# Mutating a nanobody against a HicB-like antitoxin

The target is the HicB-like antitoxin of toxin-antitoxin system domain-containing protein.

Target sequence: MQYPICIEWGDENTAIGIQIPDIPGAVTAGDTFEDAYNAAVEIAHIMLQEMAADGESIPMPTSAAAHRGNPDYADMGWGMLELDISPYMGKTEKVNVTLPGYVIQRIDRYVREHNVKSRSSFLADAAMEKLVRH

Starting nanobody, numbered sequentially along the chain: QVQLVESGGGLVQAGGSLRLSCAASGLTSSDYLMGWFRQAPGKEREFVAAIRGDGSGFYADSVKGRFTISRDNSKNTQYLQMNSLKPEDTAVYYCAAFERDSSTGAITKVYWGQGTQVTVSS

This is the structural model for those sequences.
Amino acid sequence: MQYPICIEWGDENTAIGIQIPDIPGAVTAGDTFEDAYNAAVEIAHIMLQEMAADGESIPMPTSAAAHRGNPDYADMGWGMLELDISPYMGKTEKVNVTLPGYVIQRIDRYVREHNVKSRSSFLADAAMEKLVRH
Amino acid sequence: QVQLVESGGGLVQAGGSLRLSCAASGLTSSDYLMGWFRQAPGKEREFVAAIRGDGSGFYADSVKGRFTISRDNSKNTQYLQMNSLKPEDTAVYYCAAFERDSSTGAITKVYWGQGTQVTVSS
Repeated sequence: MQYPICIEWGDENTAIGIQIPDIPGAVTAGDTFEDAYNAAVEIAHIMLQEMAADGESIPMPTSAAAHRGNPDYADMGWGMLELDISPYMGKTEKVNVTLPGYVIQRIDRYVREHNVKSRSSFLADAAMEKLVRH
Repeated sequence: QVQLVESGGGLVQAGGSLRLSCAASGLTSSDYLMGWFRQAPGKEREFVAAIRGDGSGFYADSVKGRFTISRDNSKNTQYLQMNSLKPEDTAVYYCAAFERDSSTGAITKVYWGQGTQVTVSS
């Protein structure tokens, strides 16, 4: 799952700030971009685990364009951060579904040609995108 | 059984310093993150700092440069040195240990201490 990140570039005297607007409390700083990015990934995992343990909904990403309209993020840089949020989504259940054979063929081709783990991963990702509508 | 015991909280004037300690027992792997969260009255619990097994720490933006986290792996003890304290730092500070799946980076379990009060007077 890709989340937009808001970047406050530092200078020789200030740290680089990174926050994940869609994940409350995921605000960190580092001496290099790589340190700040790695810390942001680690903080995001901590925050998502706590939300799951509290029974809260896992926050889905929204577009960077949507966040750039917020004056709190004025003059910030923007990037994307990859998170595997599946550990926080609850246990996987097996379900049977019926799809047109042409659609199955197109899904299977997409899975082979892109970095997608399986047909089931494709369907789960597509369902989440439809539900989020961003 | 994992157990976490905090100490070092108290009352301090703004600009002052405190050092929190958290001793852990029952940890069976050195691949735990250790760290601190805090919760002020009427606010949600927020991340403060964490430290990796190799001794490198990472911090919330609000405390970076003022707080320093360290750990002694031989004692399974972590320390939070809090300098240049502000009234906004007033909260209950919770020690935490975070079990991590090293292959995915996911947090699989969190262990909490009982909390220690830190009060910063203006």

All structures and binding effects here come from a computer model's assessment of the interface, and none is measured.

## Design 1: Leu33 to Ile, Arg52 to Lys, Tyr59 to Phe

With the starting nanobody as the reference, what do three conservative mutations in CDR1 and CDR2 do?

Prediction: The design ranks far lower and cannot be placed reliably on the target. In the reference, Leu33 grazes target Glu42, Arg52 forms a salt bridge with it, and Tyr59 makes a backbone hydrogen bond to target Thr28. No single mutation can be blamed.

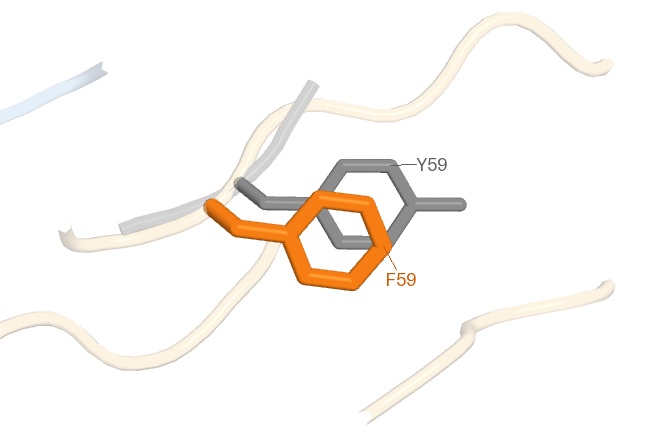
Tyr59 to Phe, with the old side chain gray and the new one orange; target residues, blue in close-ups, are too distant to appear here. The close-ups each come from a single predicted structure, whose polar contacts are dashed; the text follows the consensus of the predictions, so the two can differ.

## Design 2: Arg52 to Tyr, Phe58 to Tyr, Phe98 to Tyr

How does the nanobody fare with three new tyrosines across CDR2 and CDR3?

Prediction: The modelled interface deteriorates sharply, leaving the binding geometry uncertain. Tyrosine cannot reproduce Arg52's salt bridge. It also adds hydroxyls where Phe58 meets target Ala39, Glu42 and Ile43 and where Phe98 meets target Ile46, which may suit this largely nonpolar helix face poorly.

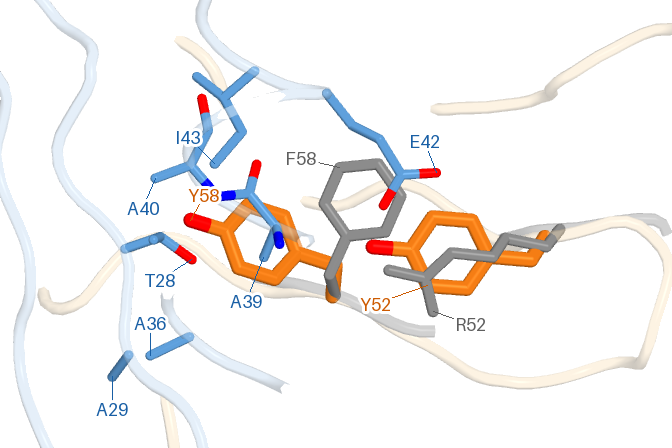
Phe58 to Tyr and Arg52 to Tyr, overlaid on the reference pose near target Ala39, Glu42 and Ile43.

## Design 3: Leu33 to Tyr

What follows from a tyrosine at this CDR1 position?

Prediction: The ranking is essentially unchanged, so the reference stays. Tyr33 hydrogen-bonds to target Glu42, which leucine only brushes, but binder Arg100 loses its salt bridge to the same glutamate. The gain and loss may cancel.

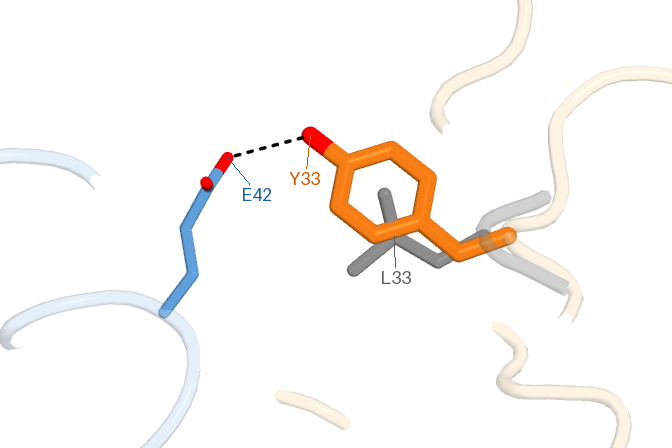
Leu33 to Tyr beside target Glu42.

## Design 4: Ile107 to Val

Does trimming one carbon from this CDR3 side chain matter?

Prediction: The design comes out about level and is not kept. Like isoleucine, valine rests against target His45, Ile46 and Gln49 and makes a backbone hydrogen bond to Tyr88, so the smaller branched side chain seems sufficient. Binder Tyr59 loses its bond to target Thr28 at no evident cost.

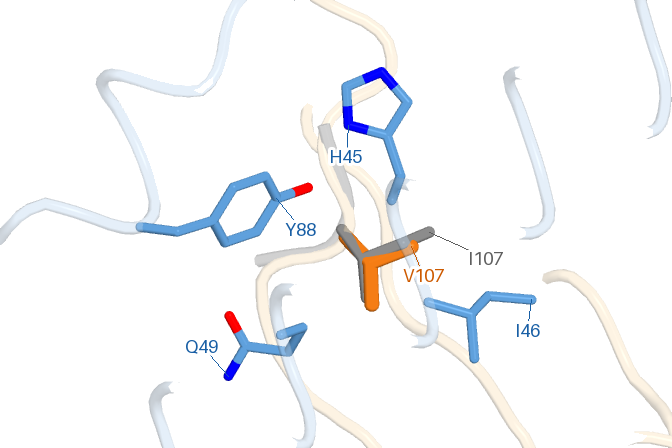
Ile107 to Val among target His45, Ile46, Gln49 and Tyr88.

## Design 5: Ser103 to Asp

What does a negative charge do at this point in CDR3?

Prediction: Predicted binding stays about the same, and the reference keeps serine. Neither residue makes a lasting contact with the target, which probably explains the indifference.

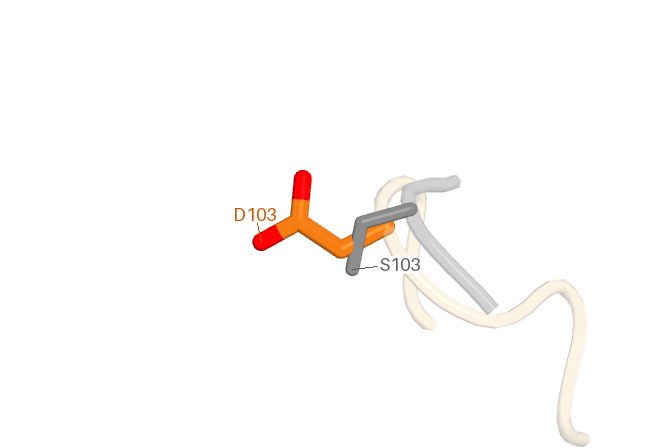
Ser103 to Asp, with no target residue near enough to show.

## Design 6: Phe58 to Lys, Phe98 to Trp, Ile107 to Tyr

How does a charge in CDR2 combine with two larger side chains in CDR3?

Prediction: This is a much poorer predicted binder, with no dependable placement. All three original residues lie against the target helix, with Phe98 and Ile107 sharing target Ile46. Lysine may be costly to bury and the larger rings may crowd the helix, but these effects cannot be separated.

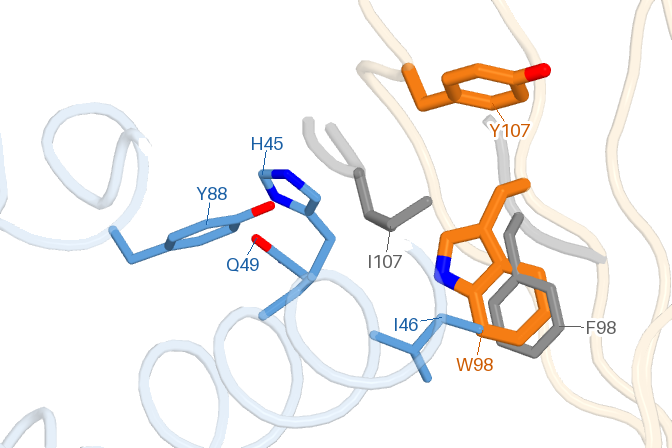
Ile107 to Tyr and Phe98 to Trp, overlaid on the reference pose near target His45, Ile46, Gln49 and Tyr88.

## Design 7: Ala106 to Leu

What happens when this small CDR3 residue grows?

Prediction: The design ranks lower. Alanine sits against target Pro87, whereas leucine leans on target His45. Two backbone hydrogen bonds disappear, from binder Ile107 to target Tyr88 and from binder Tyr59 to target Thr28, suggesting that the added bulk shifts the nanobody's seating.

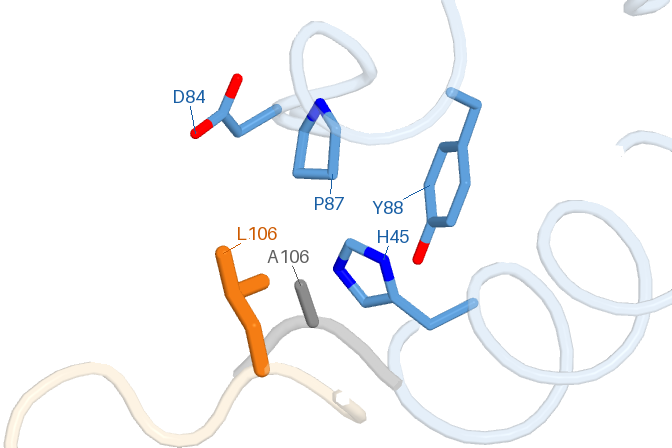
Ala106 to Leu with target His45, Asp84, Pro87 and Tyr88.

## Design 8: Phe58 to His

How does exchanging one ring for another in CDR2 play out?

Prediction: The mutation is predicted to weaken binding greatly, and no trustworthy arrangement emerges. Phenylalanine covers target Ala39, Glu42 and Ile43. Histidine is smaller and more polar, so this isolated change suggests that the patch needs a substantial hydrophobic partner.

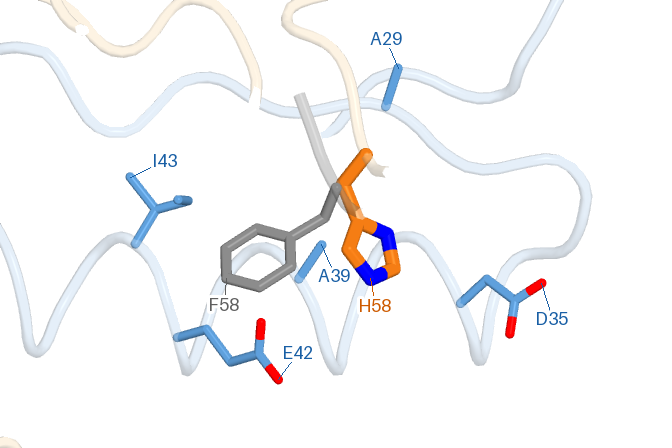
Phe58 to His near target Ala39, Glu42 and Ile43.

## Design 9: Val110 to Thr

What comes of swapping a methyl for a hydroxyl late in CDR3?

Prediction: The modelled interface improves, and this design becomes the reference. Valine only skims target Gln49 and Glu50, while threonine hydrogen-bonds to Glu50. A similar shape with a hydrogen-bond donor plausibly suits this polar end of the helix better.

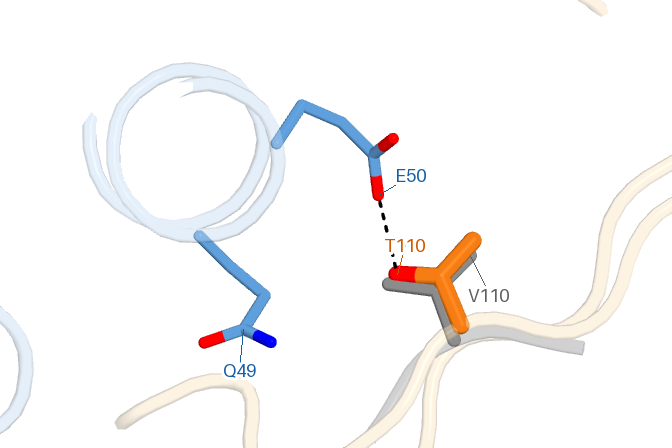
Val110 to Thr beside target Gln49 and Glu50.

## Design 10: Arg52 to Tyr, Tyr59 to Ile, Ala106 to Met

With Thr110 carried forward, how do these CDR2 and CDR3 mutations compare?

Prediction: The design comes out far behind, and its contacts cannot be assigned reliably. Position 52 loses the charge that pairs with target Glu42, and methionine adds bulk where alanine meets target Pro87. Either could contribute, as could replacing Tyr59 beside target Thr28.

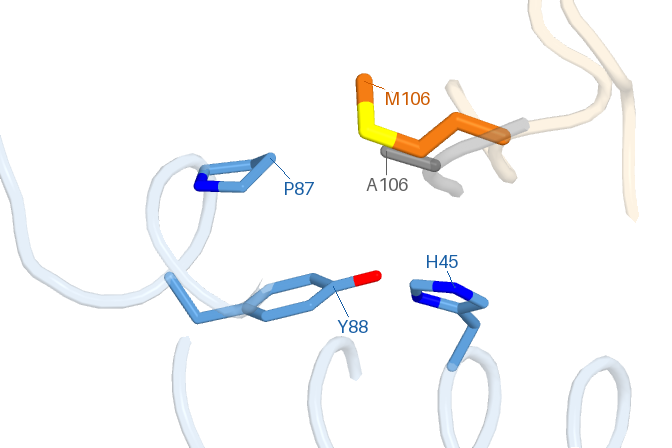
Ala106 to Met with target His45, Pro87 and Tyr88.

## Design 11: Arg52 to Asn, Phe58 to Val, Tyr59 to Ser

What is the effect of shrinking three CDR2 side chains?

Prediction: Binding is predicted to weaken markedly, with no convincing docked arrangement. Neutral asparagine cannot form the salt bridge to target Glu42. Valine probably covers less of target Ala39, Glu42, Ile43 and Ile46, all reached by Phe58 in this reference. Serine's effect on the backbone bond to target Thr28 is unknown.

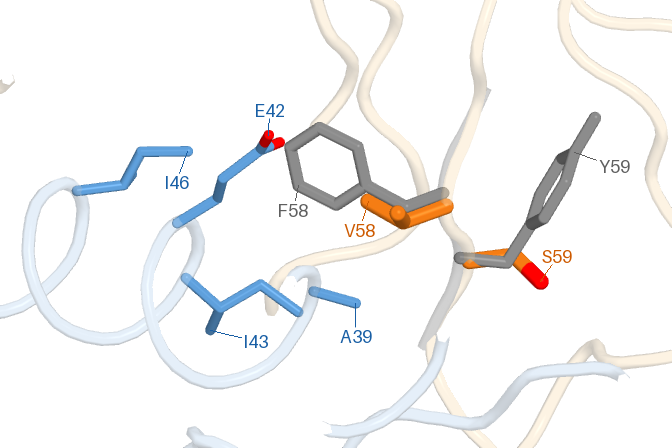
Phe58 to Val and Tyr59 to Ser, with target Ala39, Glu42, Ile43 and Ile46.

## Design 12: Arg52 to Lys, Phe58 to Ile, Tyr59 to Met

What if the same positions take a positive residue and two hydrophobic ones?

Prediction: The design ranks far below the reference. Lys52 touches target Glu42 without forming arginine's salt bridge. Ile58 still meets target Ala39, Glu42 and Ile43 but misses Ile46. Met59 only grazes target Thr28 and Ala29, and the backbone bond is gone. Together, these losses suggest that shape matters alongside charge and hydrophobicity.

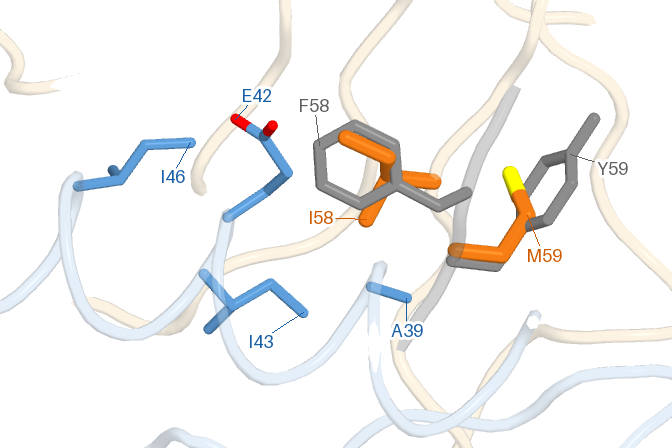
Phe58 to Ile and Tyr59 to Met, with target Ala39, Glu42, Ile43 and Ile46.

## Design 13: Phe58 to Trp, Phe98 to Ser, Arg100 to Asn

How does a larger CDR2 ring fare alongside two smaller CDR3 residues?

Prediction: The modelled interface deteriorates severely, and the nanobody's position is unresolved. The mutations remove the ring that Phe98 lays on target Ile46 and the charge that Arg100 offers target Glu42. Tryptophan may also fit poorly at position 58, though it is not tested alone.

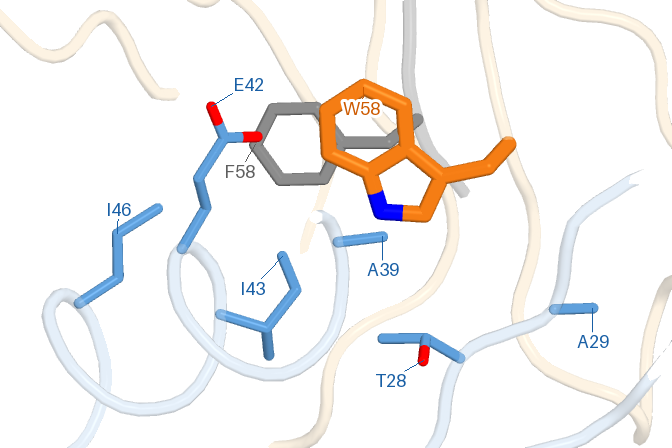
Phe58 to Trp near target Ala39, Glu42, Ile43 and Ile46.

## Design 14: Ile107 to Val

How does this CDR3 mutation behave with Thr110 present?

Prediction: It again ranks about level, and isoleucine stays. Valine preserves the contacts with target His45, Ile46 and Gln49 and the backbone bond to Tyr88, so the extra carbon appears to add little.

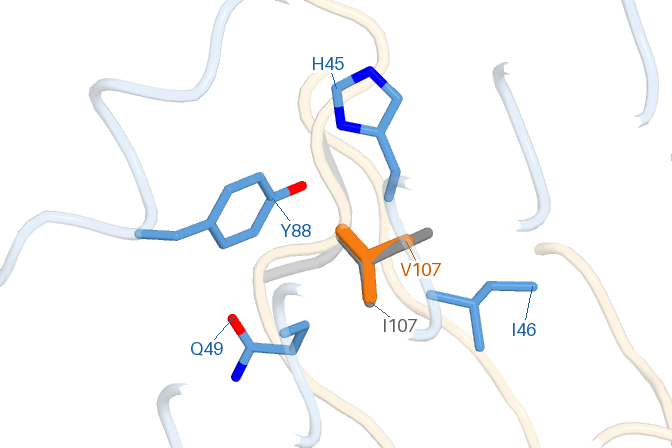
Ile107 to Val in the Thr110 background, with target His45, Ile46, Gln49 and Tyr88.

## Design 15: Leu33 to Lys

What does a positive charge do in CDR1?

Prediction: The result is a far poorer predicted binder, lacking a reliable bound position. Leucine lightly touches target Glu42 and Ile46. Although lysine could in principle pair with the glutamate, binder Arg52 and Arg100 already do, and another charge may be unfavorable beside them and the nonpolar Ile46.

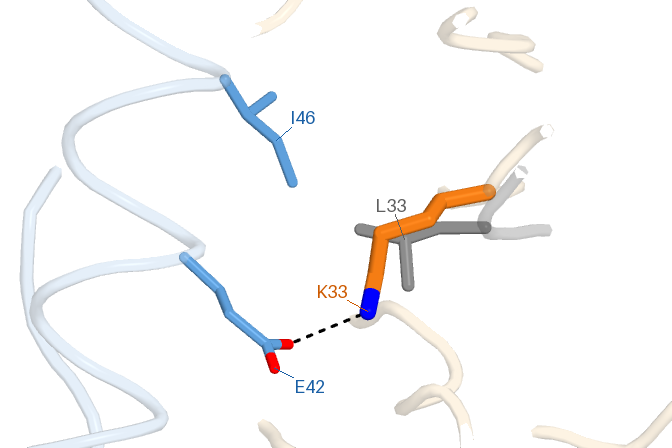
Leu33 to Lys beside target Glu42 and Ile46.

## Design 16: Leu33 to Trp, Gly105 to Asp, Lys109 to Arg

What results from a large CDR1 ring together with two CDR3 mutations?

Prediction: The design comes out ahead and becomes the reference. Trp33 lies against target Glu42 and Asp105 against target His45, where their predecessors make only glancing contact. Arg109 brushes target Gln49, whereas lysine has no steady partner. The added packing may outweigh the loss of binder Arg100's salt bridge to Glu42, but no mutation can be credited individually.

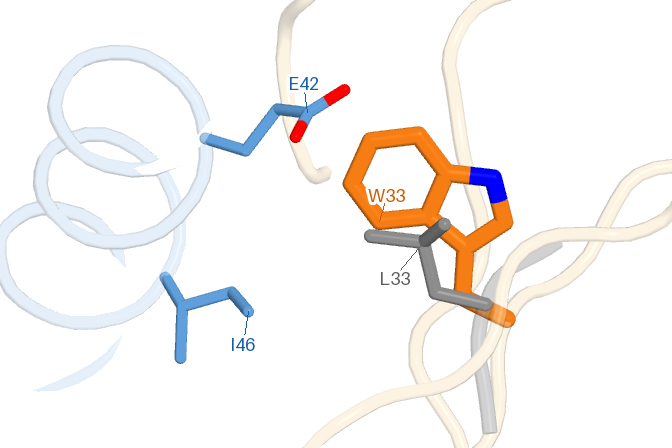
Leu33 to Trp beside target Glu42 and Ile46.

## Design 17: Arg52 to Trp, Tyr59 to Trp, Thr108 to Leu

How does this reference respond to two tryptophans in CDR2 and a leucine in CDR3?

Prediction: The design ranks much lower, with no credible binding geometry. Losing Arg52's salt bridge to target Glu42 is one plausible cause. Extra bulk might also interfere where Tyr59 bonds to target Thr28 or where Thr108 skims target Gln49.

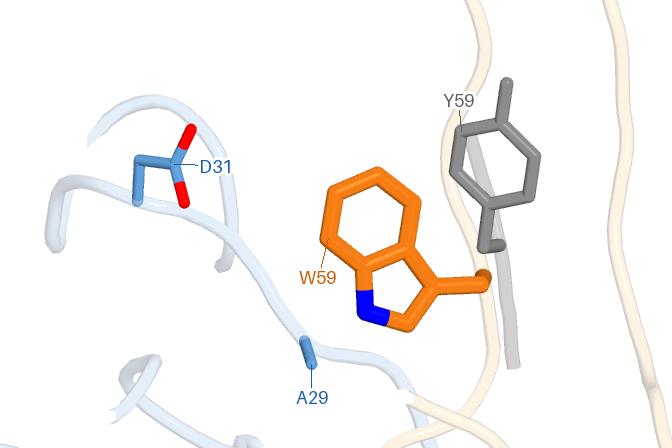
Tyr59 to Trp near target Ala29 and Asp31.

## Design 18: Phe98 to Asn

What happens when an amide replaces this CDR3 ring?

Prediction: The mutation is predicted to weaken binding drastically, and the complex becomes ill-defined. Phe98 presses against target Ile46, and small, polar asparagine probably cannot supply that hydrophobic cover. The reference stands.

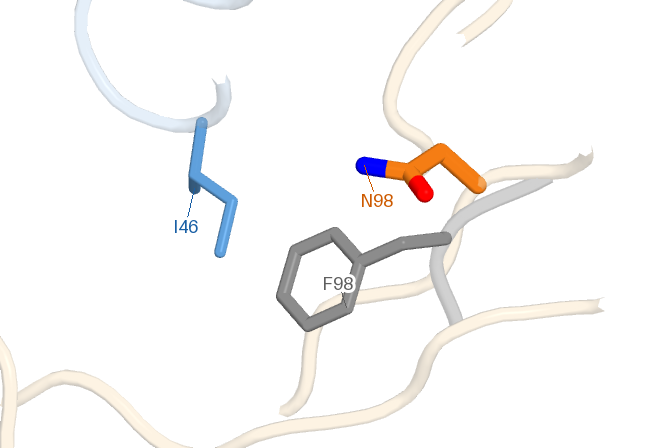
Phe98 to Asn beside target Ile46.

## The resulting nanobody

Design 16 is the best overall, carrying Leu33 to Trp, Gly105 to Asp, Lys109 to Arg and Val110 to Thr. It ranks far above the start, and its interface is predicted with moderate confidence.

Final sequence: QVQLVESGGGLVQAGGSLRLSCAASGLTSSDYWMGWFRQAPGKEREFVAAIRGDGSGFYADSVKGRFTISRDNSKNTQYLQMNSLKPEDTAVYYCAAFERDSSTDAITRTYWGQGTQVTVSS

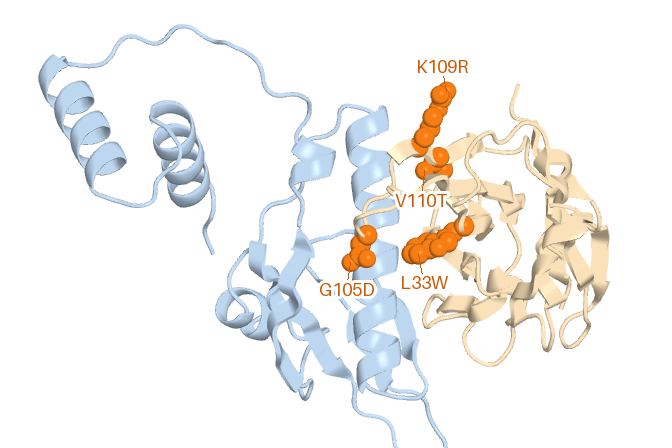
The whole final complex, with the target pale blue, the nanobody pale orange and side chains that differ from the start as orange spheres.

## What this target wants from a binder

The predictions favor hydrophobic cover for the target helix at Ala39, Ile43, Ile46 and Met47. Binder Phe58 and Phe98 have the clearest support, while the untested framework residues Phe37 and Phe47 complete the patch. Isoleucine or valine serves at binder position 107, next to a small Ala106.

Around this core, they favor polar partners: binder Arg52 for target Glu42, Lys64 for Asp31, and backbone bonds from Tyr59, Asp61 and Ile107 to target Thr28, Val27 and Tyr88, respectively. Arg52 and Tyr59 change only in combinations, so their individual importance is uncertain.

Threonine is favored at binder position 110, although its hydrogen bond is not among the final design's main contacts, where framework Arg45 and Trp112 engage target Glu50. Binder Trp33, Asp105 and Arg109 are favored as a set.

On the nanobody, the predictions argue against smaller polar residues at 58 or 98, lysine at 33, added bulk at 106, and replacing several CDR2 contact residues at once.